Scientist: An arginine on a strand, with a histidine beside it, marks our site on the anti-anti-sigma regulatory factor of Cyanobium gracile. The binder is a nanobody, numbered sequentially along its chain.

The target sequence is: MIHPSGILDEVSGRALLGEVCQALSAGEERVVIACEGITFMDSNGFSALVRCLKKVREAGHRLSLQSPGPQMKMVLEMTGTDKIFEVV

The starting nanobody is: QVKLEESGGGLVQAGGSLRLSCAASGSVSSINYVGWFRQAPGKEREFVADINVLRGRTYYADSVKGRFTIYRDNYKNTVYLQMNSLKPEDTAVYYCNAQLRGDLPNYWGQGTQVTVSS

The two are predicted to dock like this:
């Protein structure tokens, strides 16, 4: 389980993608991002999150978001991506 | 594209059992995962369980571990959710979900109602 914290932006988004790729290289079939520590997600952070999903799906595996906060949920709903991200 | 059809829902007494079925048709060879989500009135949709179709590996939400079992019939394109020791809090609409290799969207069934009476 991956635990990003603070603002999900371009820099932390790149770090998150790196952690996802590392989990995939370690053979993880279900990648879970614990979102309770994310206080805000900007457009660059959202783009990074989509790239994480693409990477996991290209590997034939499953990505889940755990406990997204209200601002993050609003971004997913506004972009229509709440239908493609799995919240657990 | 994939079409999912749920069945097996119904009314059951607490402590009872139900088995849900999710039959897949269409481009079924592309399915990586099949899973179950549920949504109770006034609550957000929550994950229940899934199975990797090729490897058979399963994953469960903590709230259902030890009570629910997800499994697949290798000769049918059908995934089952065996629900034992049912509680009133398991009452929800249960949705089947499939993830295809290379696709970003998930595919959803129409849902089947499970009602557990006390």
């Amino acid at each position: 389980m991956i635990h990003p914290s603070g603002i999900l932006d371009e820099v932390s988004g790149r770090a998150l993608l790196g952690e996802v790729c590392q989990a995939l290289s370690a053979g993880e079939e279900r990648v879970v991002i614990a979102c309770e520590g994310i206080t805000f997600m900007d457009s660059n952070g959202f783009s990074a999150l989509v790239r994480c999903l693409k990477k996991v799906r290209e590997a034939g595996h499953r990505l889940s978001l755990q406990s997204p906060g209200p601002q993050m949920k609003m971004v997913l709903e506004m972009t229509g991506t709440d239908k493609i991200f799995e919240v657990v | 594209q994939v079409k999912l059809e749920e069945s097996g829902g119904g009314l059951v007494q607490a402590g009872g059992s139900l088995r849900l079925s999710c039959a897949a048709s269409g481009s079924v060879s592309s399915i990586n995962y099949v899973g179950w989500f549920r949504q109770a009135p006034g609550k957000e949709r929550e994950f229940v369980a899934d199975i990797n179709v090729l490897r058979g590996r399963t994953y469960y939400a903590d709230s259902v571990k030890g009570r629910f079992t997800i499994y697949r019939d290798n000769y049918k394109n059908t995934v089952y959710l065996q629900m034992n020791s049912l509680k009133p809090e398991d009452t929800a609409v249960y949705y089947c979900n499939a993830q295809l290799r290379g696709d970003l969207p998930n595919y959803w069934g129409q849902g089947t109602q499970v009602t557990v009476s006390s």

Colleague: Every structure and outcome here is computed, and however believable, none is measured. The starting nanobody has no reliably modelled position on the target.

Scientist: What does N106I, in CDR3, do?

Colleague: It ranks far better than the start and becomes the current lead. A defined pose appears, with binder Ile106 forming a backbone-to-backbone hydrogen bond with target Lys83 and resting against Ile84, Phe85 and Glu86. A branched hydrophobic side chain probably suits this partly greasy stretch better than a polar amide.

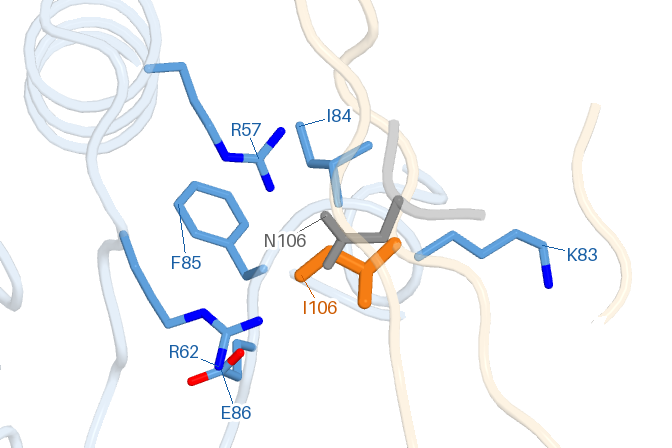
N106I near target Lys83 to Glu86, with the old side chain gray, the new one orange and target residues blue. These views use one predicted model apiece and draw its polar contacts as dashes; the description keeps to bonds found in a majority of the models.

Scientist: With Ile106 kept, how does N32V/N97R fare?

Colleague: It scores far below the current lead. Binder Asn32 in CDR1 had hydrogen-bonded to the backbone of target Gly60, and Asn97 in CDR3 to target Arg62 and Glu86. The variant has no dependable pose. An arginine beside Arg62 may be repelled, but either swap could be responsible.

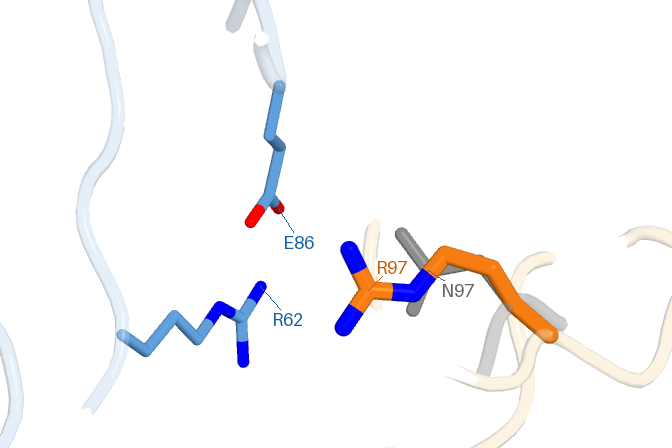
N97R beside target Arg62 and Glu86.

Scientist: And Q99R/L104Q, both in CDR3?

Colleague: That pair underperforms badly in silico, with no settled placement. In the current lead, binder Gln99 hydrogen-bonds to target Arg57 and lies against it and Arg62, while binder Leu104 touches target Ile84 and bonds to target Arg57 through its backbone. Adding positive charge between arginines and removing a hydrophobic contact could both hurt.

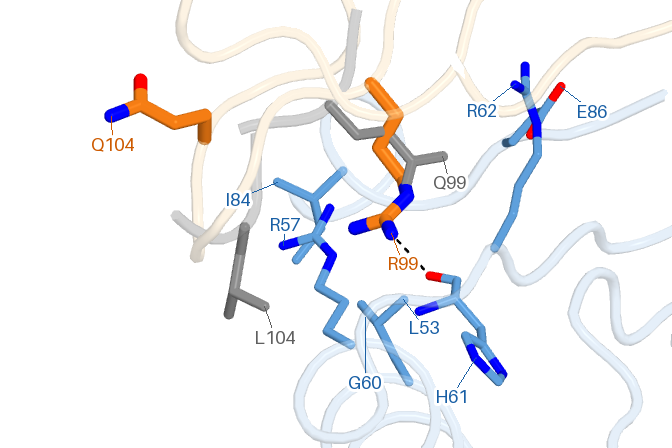
Q99R/L104Q among target Arg57, Arg62 and Ile84.

Scientist: What about Y33H/D50K, spanning CDR1 and CDR2?

Colleague: It is predicted to be very damaging. Binder Tyr33 had leaned on target His61 and Arg62, and binder Asp50 had formed a salt bridge with Arg62. Lysine would turn that attraction into repulsion, which may explain why the pose becomes uncertain, though the histidine could contribute.

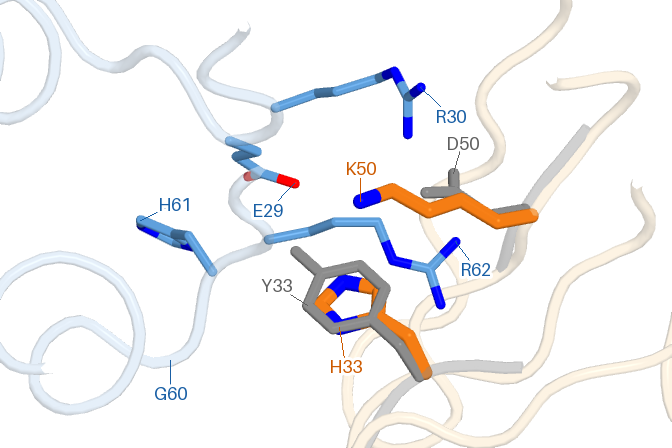
Y33H/D50K laid onto the earlier pose, near target His61 and Arg62.

Scientist: How does Q99E/I106N compare?

Colleague: It ranks far worse, and no clear pose survives. It changes the binder glutamine that meets target Arg57 and restores the starting asparagine opposite target Ile84 to Glu86. Undoing N106I is a likely cause, although the glutamate's share is unknown.

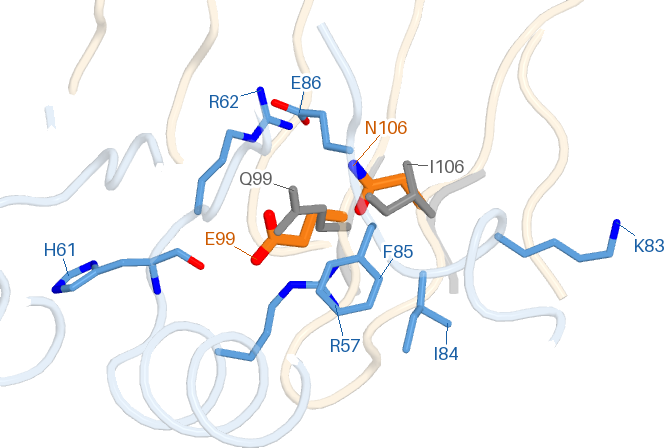
Q99E/I106N laid onto the earlier pose, near target Arg57, Arg62 and Lys83 to Glu86.

Scientist: What happens with D50Y alone?

Colleague: It scores far below the current lead, and the nanobody no longer docks convincingly. This trial isolates binder position 50. Tyrosine is bulky and neutral, so it presumably cannot replace a small acid paired with target Arg62.

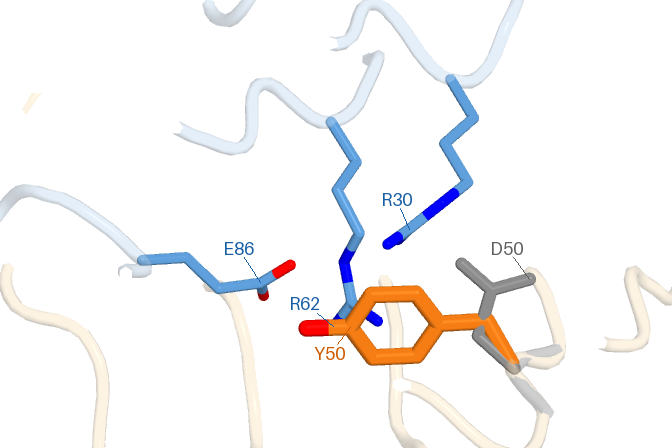
D50Y laid onto the earlier pose, near target Arg30, Arg62 and Glu86.

Scientist: And N97Q/L104F?

Colleague: It underperforms heavily in silico. Binder Gln97 keeps the hydrogen bond to target Arg62 but loses the one to Glu86. Binder Phe104 retains the backbone bond to target Arg57 but leaves Ile84. Elsewhere, binder Asn32 and Phe37 lose target Gly60 and Val88, respectively. Both replacements are larger, suggesting a fit sensitive to size.

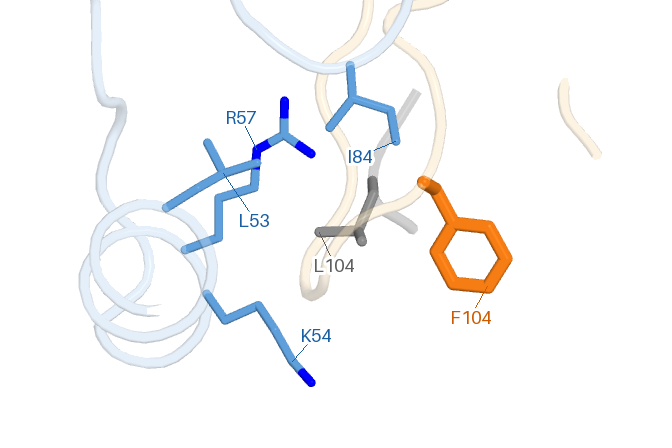
L104F among target Leu53, Lys54, Arg57 and Ile84.

Scientist: What does R55K/L104N give?

Colleague: It ranks worse. Binder position 55, in CDR2, merely shifts from grazing target Glu29 to grazing His61, while binder Asn104 gives up the leucine's contact with target Ile84, perhaps the costlier change. Binder Asn32 also loses its hydrogen bond, and a backbone bond to target Arg57 moves from binder Asp103 to Gly102.

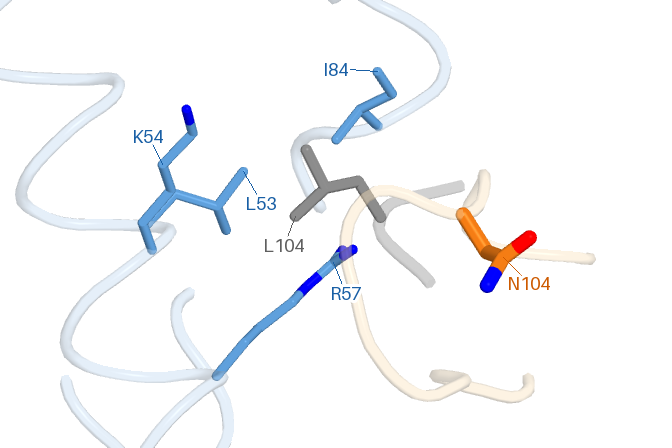
L104N among target Leu53, Lys54, Arg57 and Ile84.

Scientist: How about Y33R/D103I?

Colleague: It is predicted to be advantageous and becomes the current lead. Binder Arg33 stays against target His61 and adds a salt bridge to Glu29 and a hydrogen bond to the Gly60 backbone, despite sitting near the like charge of Arg62. Binder Ile103 settles against Leu53 and Lys54 on a target helix, with binder Gly102 taking over the backbone bond to target Arg57.

Binder Phe37 and Tyr59 gain contacts with target Arg62 and Glu29, respectively, while Leu104 and Ile106 slip off target Ile84. Either the charge pairing or the hydrophobic contact could drive the gain.

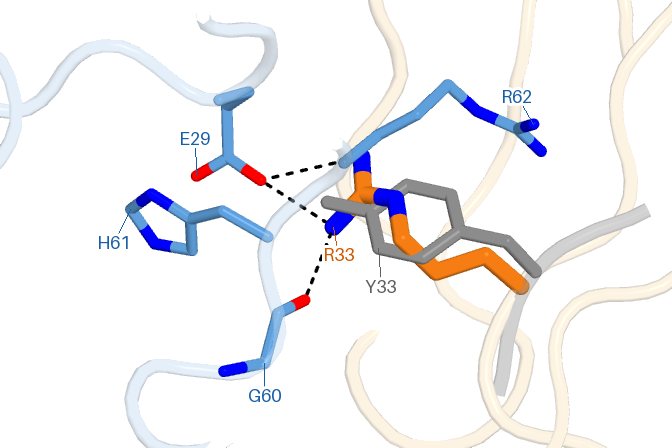
Y33R beside target Glu29, Gly60, His61 and Arg62.

Scientist: On that background, what does V34I do?

Colleague: It is predicted to be tolerated, ranking about level, and is not carried forward. Either residue at this CDR1 position only brushes target Arg62. Binder Ile106 regains target Ile84, while binder Ile103 loses target Leu53.

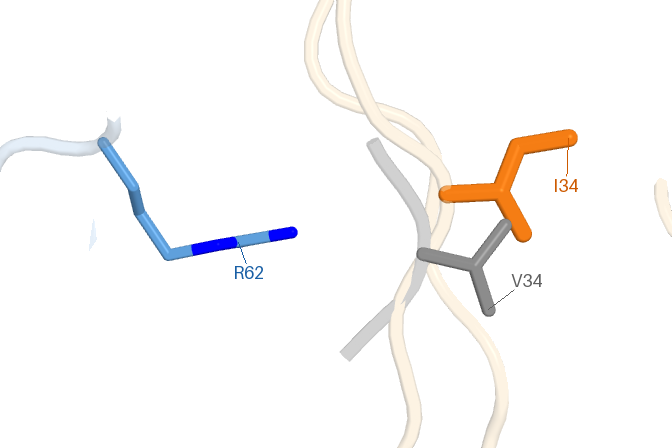
V34I near target Arg62.

Scientist: And R33F/G102K?

Colleague: It scores far below the current lead. Binder Phe33 lies along target Gly60 to Arg62 but cannot make the arginine's salt bridge or side-chain hydrogen bond, and the new contacts of binder Phe37 and Tyr59 disappear. Binder Lys102 keeps the backbone bond to target Arg57, though its positive charge may be unwelcome there.

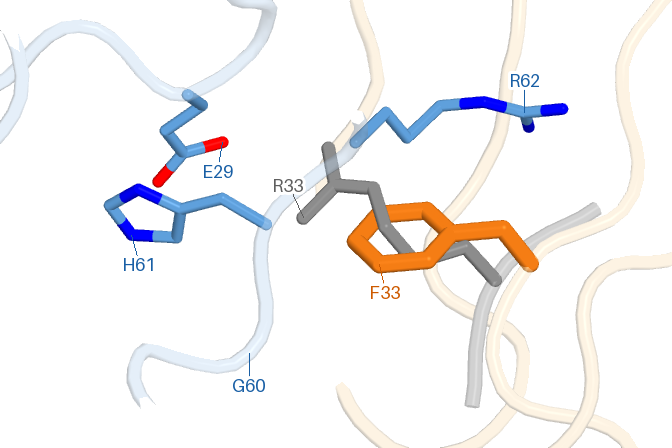
R33F beside target Glu29, Gly60, His61 and Arg62.

Scientist: What comes of V34Q/I106W?

Colleague: It is predicted to be severely damaging, leaving no trustworthy pose. Binder Val34 had hardly met the target, whereas Ile106 had bonded to the backbone of target Lys83. Tryptophan may be too large to preserve that pairing, or glutamine may disturb the nanobody's own core.

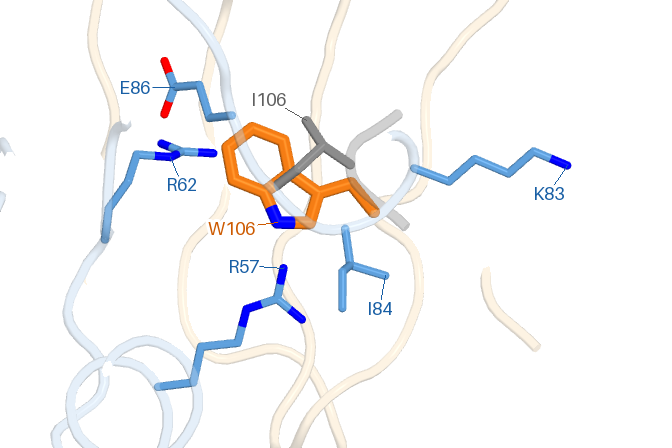
I106W near target Lys83, Ile84 and Glu86.

Scientist: How does N32S/P105D fare?

Colleague: It outperforms the current lead in silico and replaces it. Binder Ser32 makes no lasting contact where asparagine had grazed target Gly60. In CDR3, Asp105 rests against target Lys83 as proline did. An acid might suit that lysine, but no salt bridge appears, so the local contacts explain little.

Elsewhere, binder Arg33 now nestles against target Glu29, binder Tyr59 hydrogen-bonds to it, and the backbone bond to target Arg57 passes from binder Gly102 to Ile103.

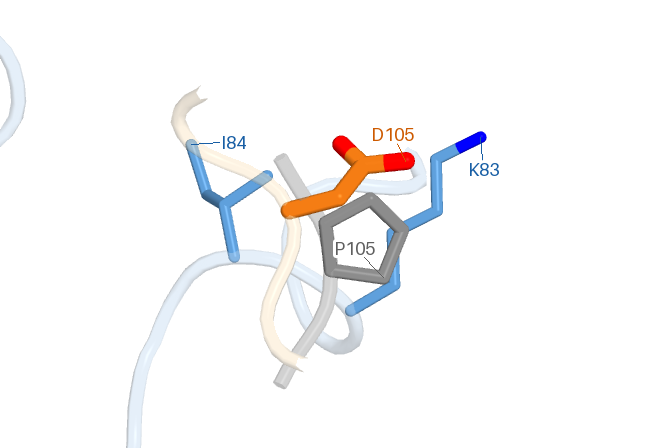
P105D beside target Lys83 and Ile84.

Scientist: From there, what about R33G/D50L?

Colleague: It ranks far worse, with no credible placement. The binder gives up both the salt bridge from Arg33 to target Glu29 and the one from Asp50 to target Arg62, which probably help orient it.

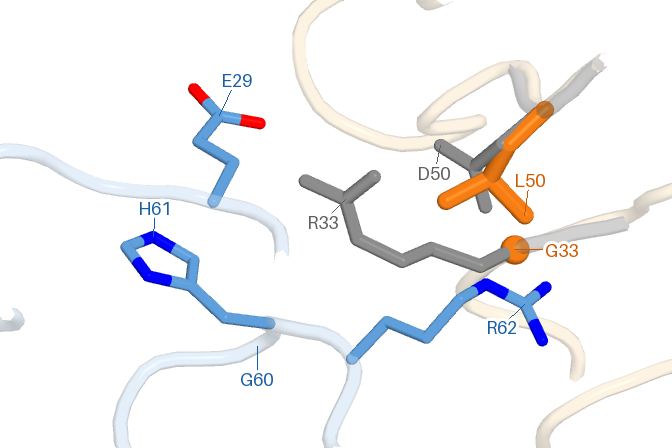
R33G/D50L laid onto the earlier pose, near target Glu29, His61 and Arg62.

Scientist: And R33N by itself?

Colleague: It scores below the current lead. Binder Asn33 keeps the bond to the target's Gly60 backbone but loses Glu29 and His61, and binder Tyr59 and Asn97 lose their bonds to target Glu29 and Glu86. New contacts from binder Phe47, Asn52 and Arg57 apparently do not compensate. This isolates a benefit of Arg33, probably its reach and charge.

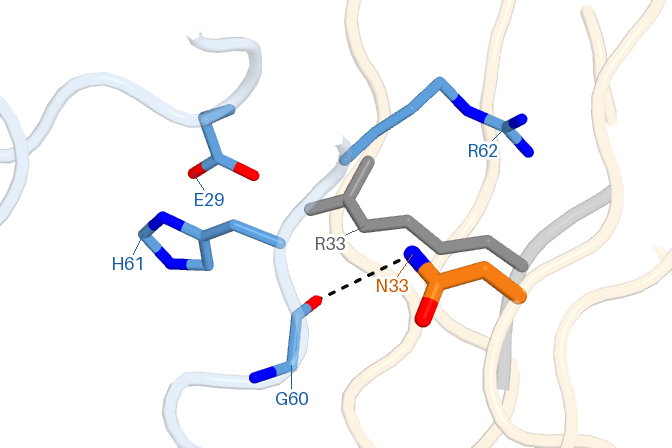
R33N beside target Glu29, Gly60, His61 and Arg62.

Scientist: What does L104N/D105W do?

Colleague: It underperforms in silico. Binder Leu104 by now sits among target Leu53, Lys54, Arg57 and Ile84, and asparagine keeps only the backbone bond to target Arg57. Binder Trp105 still touches target Lys83. Binder Ile103 moves against the helix, while Ile106 loses target Phe85 and Glu86. The missing leucine is a plausible cause, but is not isolated.

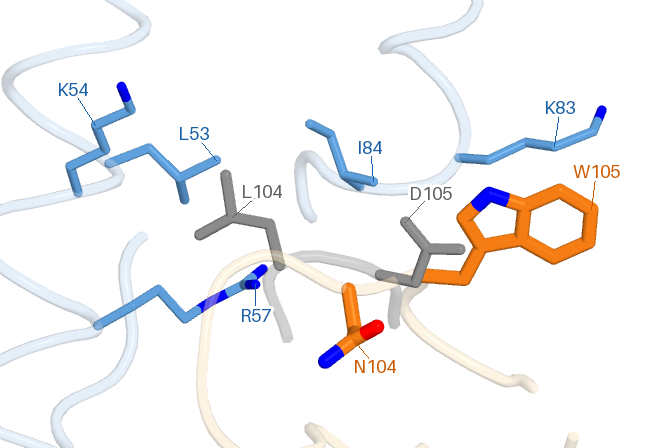
L104N/D105W among target Leu53, Lys54, Arg57, Lys83 and Ile84.

Scientist: How about R33G/G35D, both in CDR1?

Colleague: It is predicted to be highly damaging, and the pose becomes unreliable. Glycine removes the binder side chain that meets target Glu29, Gly60 and His61. Binder Gly35 had only skimmed target Arg62, and an aspartate may lack room there, though the two effects cannot be separated.

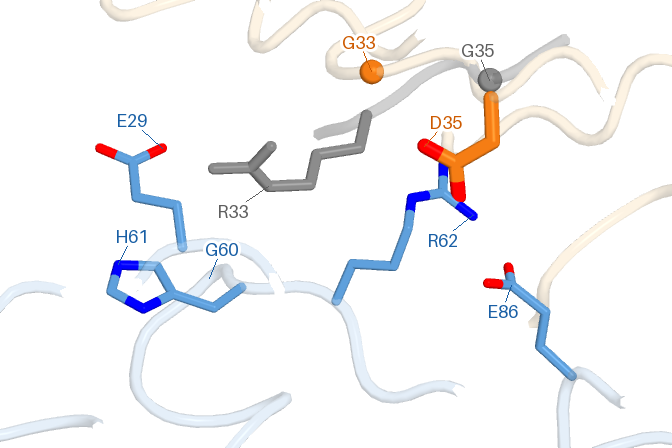
R33G/G35D laid onto the earlier pose, near target Glu29, Arg62 and Glu86.

Scientist: And Q99E/I103D?

Colleague: It ranks far worse. Binder Glu99 gains salt bridges to target Arg57 and Arg62, but loses the glutamine's bond to the His61 backbone and sits near the like charge of target Glu86, to which binder Asn97 no longer bonds. Binder Asp103 keeps the backbone bond to target Arg57. Repulsion and the cost of burying charges may outweigh the new bridges.

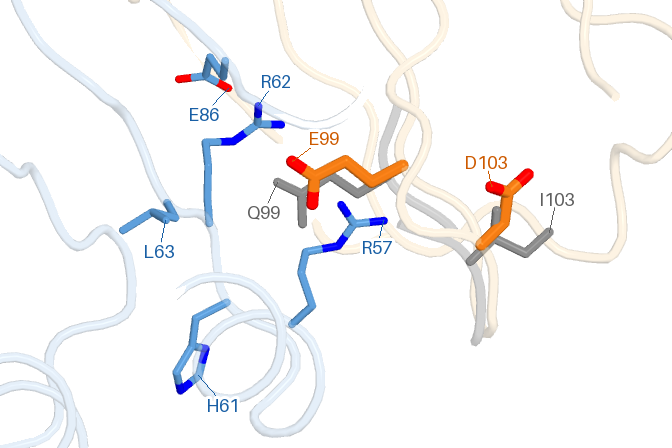
Q99E/I103D among target Arg57, His61, Arg62 and Glu86.

Scientist: Which design ranks best overall?

Colleague: The one carrying N32S/Y33R/D103I/P105D/N106I, which scores far above the start and has a confidently predicted interface. Its sequence is: QVKLEESGGGLVQAGGSLRLSCAASGSVSSISRVGWFRQAPGKEREFVADINVLRGRTYYADSVKGRFTIYRDNYKNTVYLQMNSLKPEDTAVYYCNAQLRGILDIYWGQGTQVTVSS

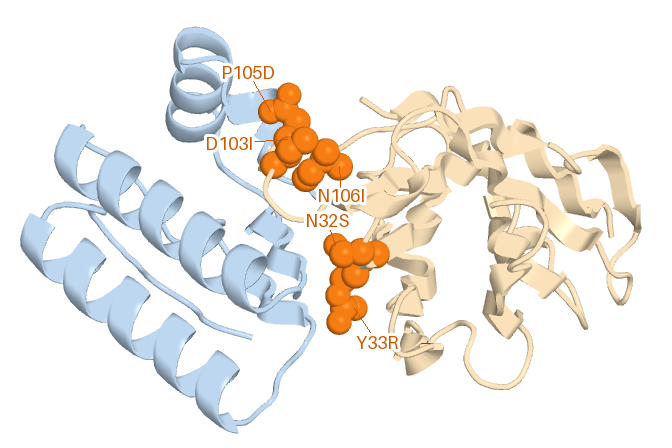
The final complex, with the target pale blue, the binder pale orange and side chains that differ from the start as orange spheres.

Scientist: What does this target want from a binder?

Colleague: The predictions favor a small acid at binder position 50 for target Arg62, asparagine at 97 to link target Arg62 and Glu86, and arginine at 33 to reach target Glu29. In CDR3 they favor neutral glutamine at 99, leucine at 104 against the target's helices, and isoleucine at 106 along target Lys83 to Glu86. Binder framework residues Phe37, Phe47 and Trp108 add aromatic contacts. The predictions argue against positive charge at 50, 97 or 99, an acid at 99, and polar or bulky replacements at 104 and 106, though most of those warnings rest on paired swaps.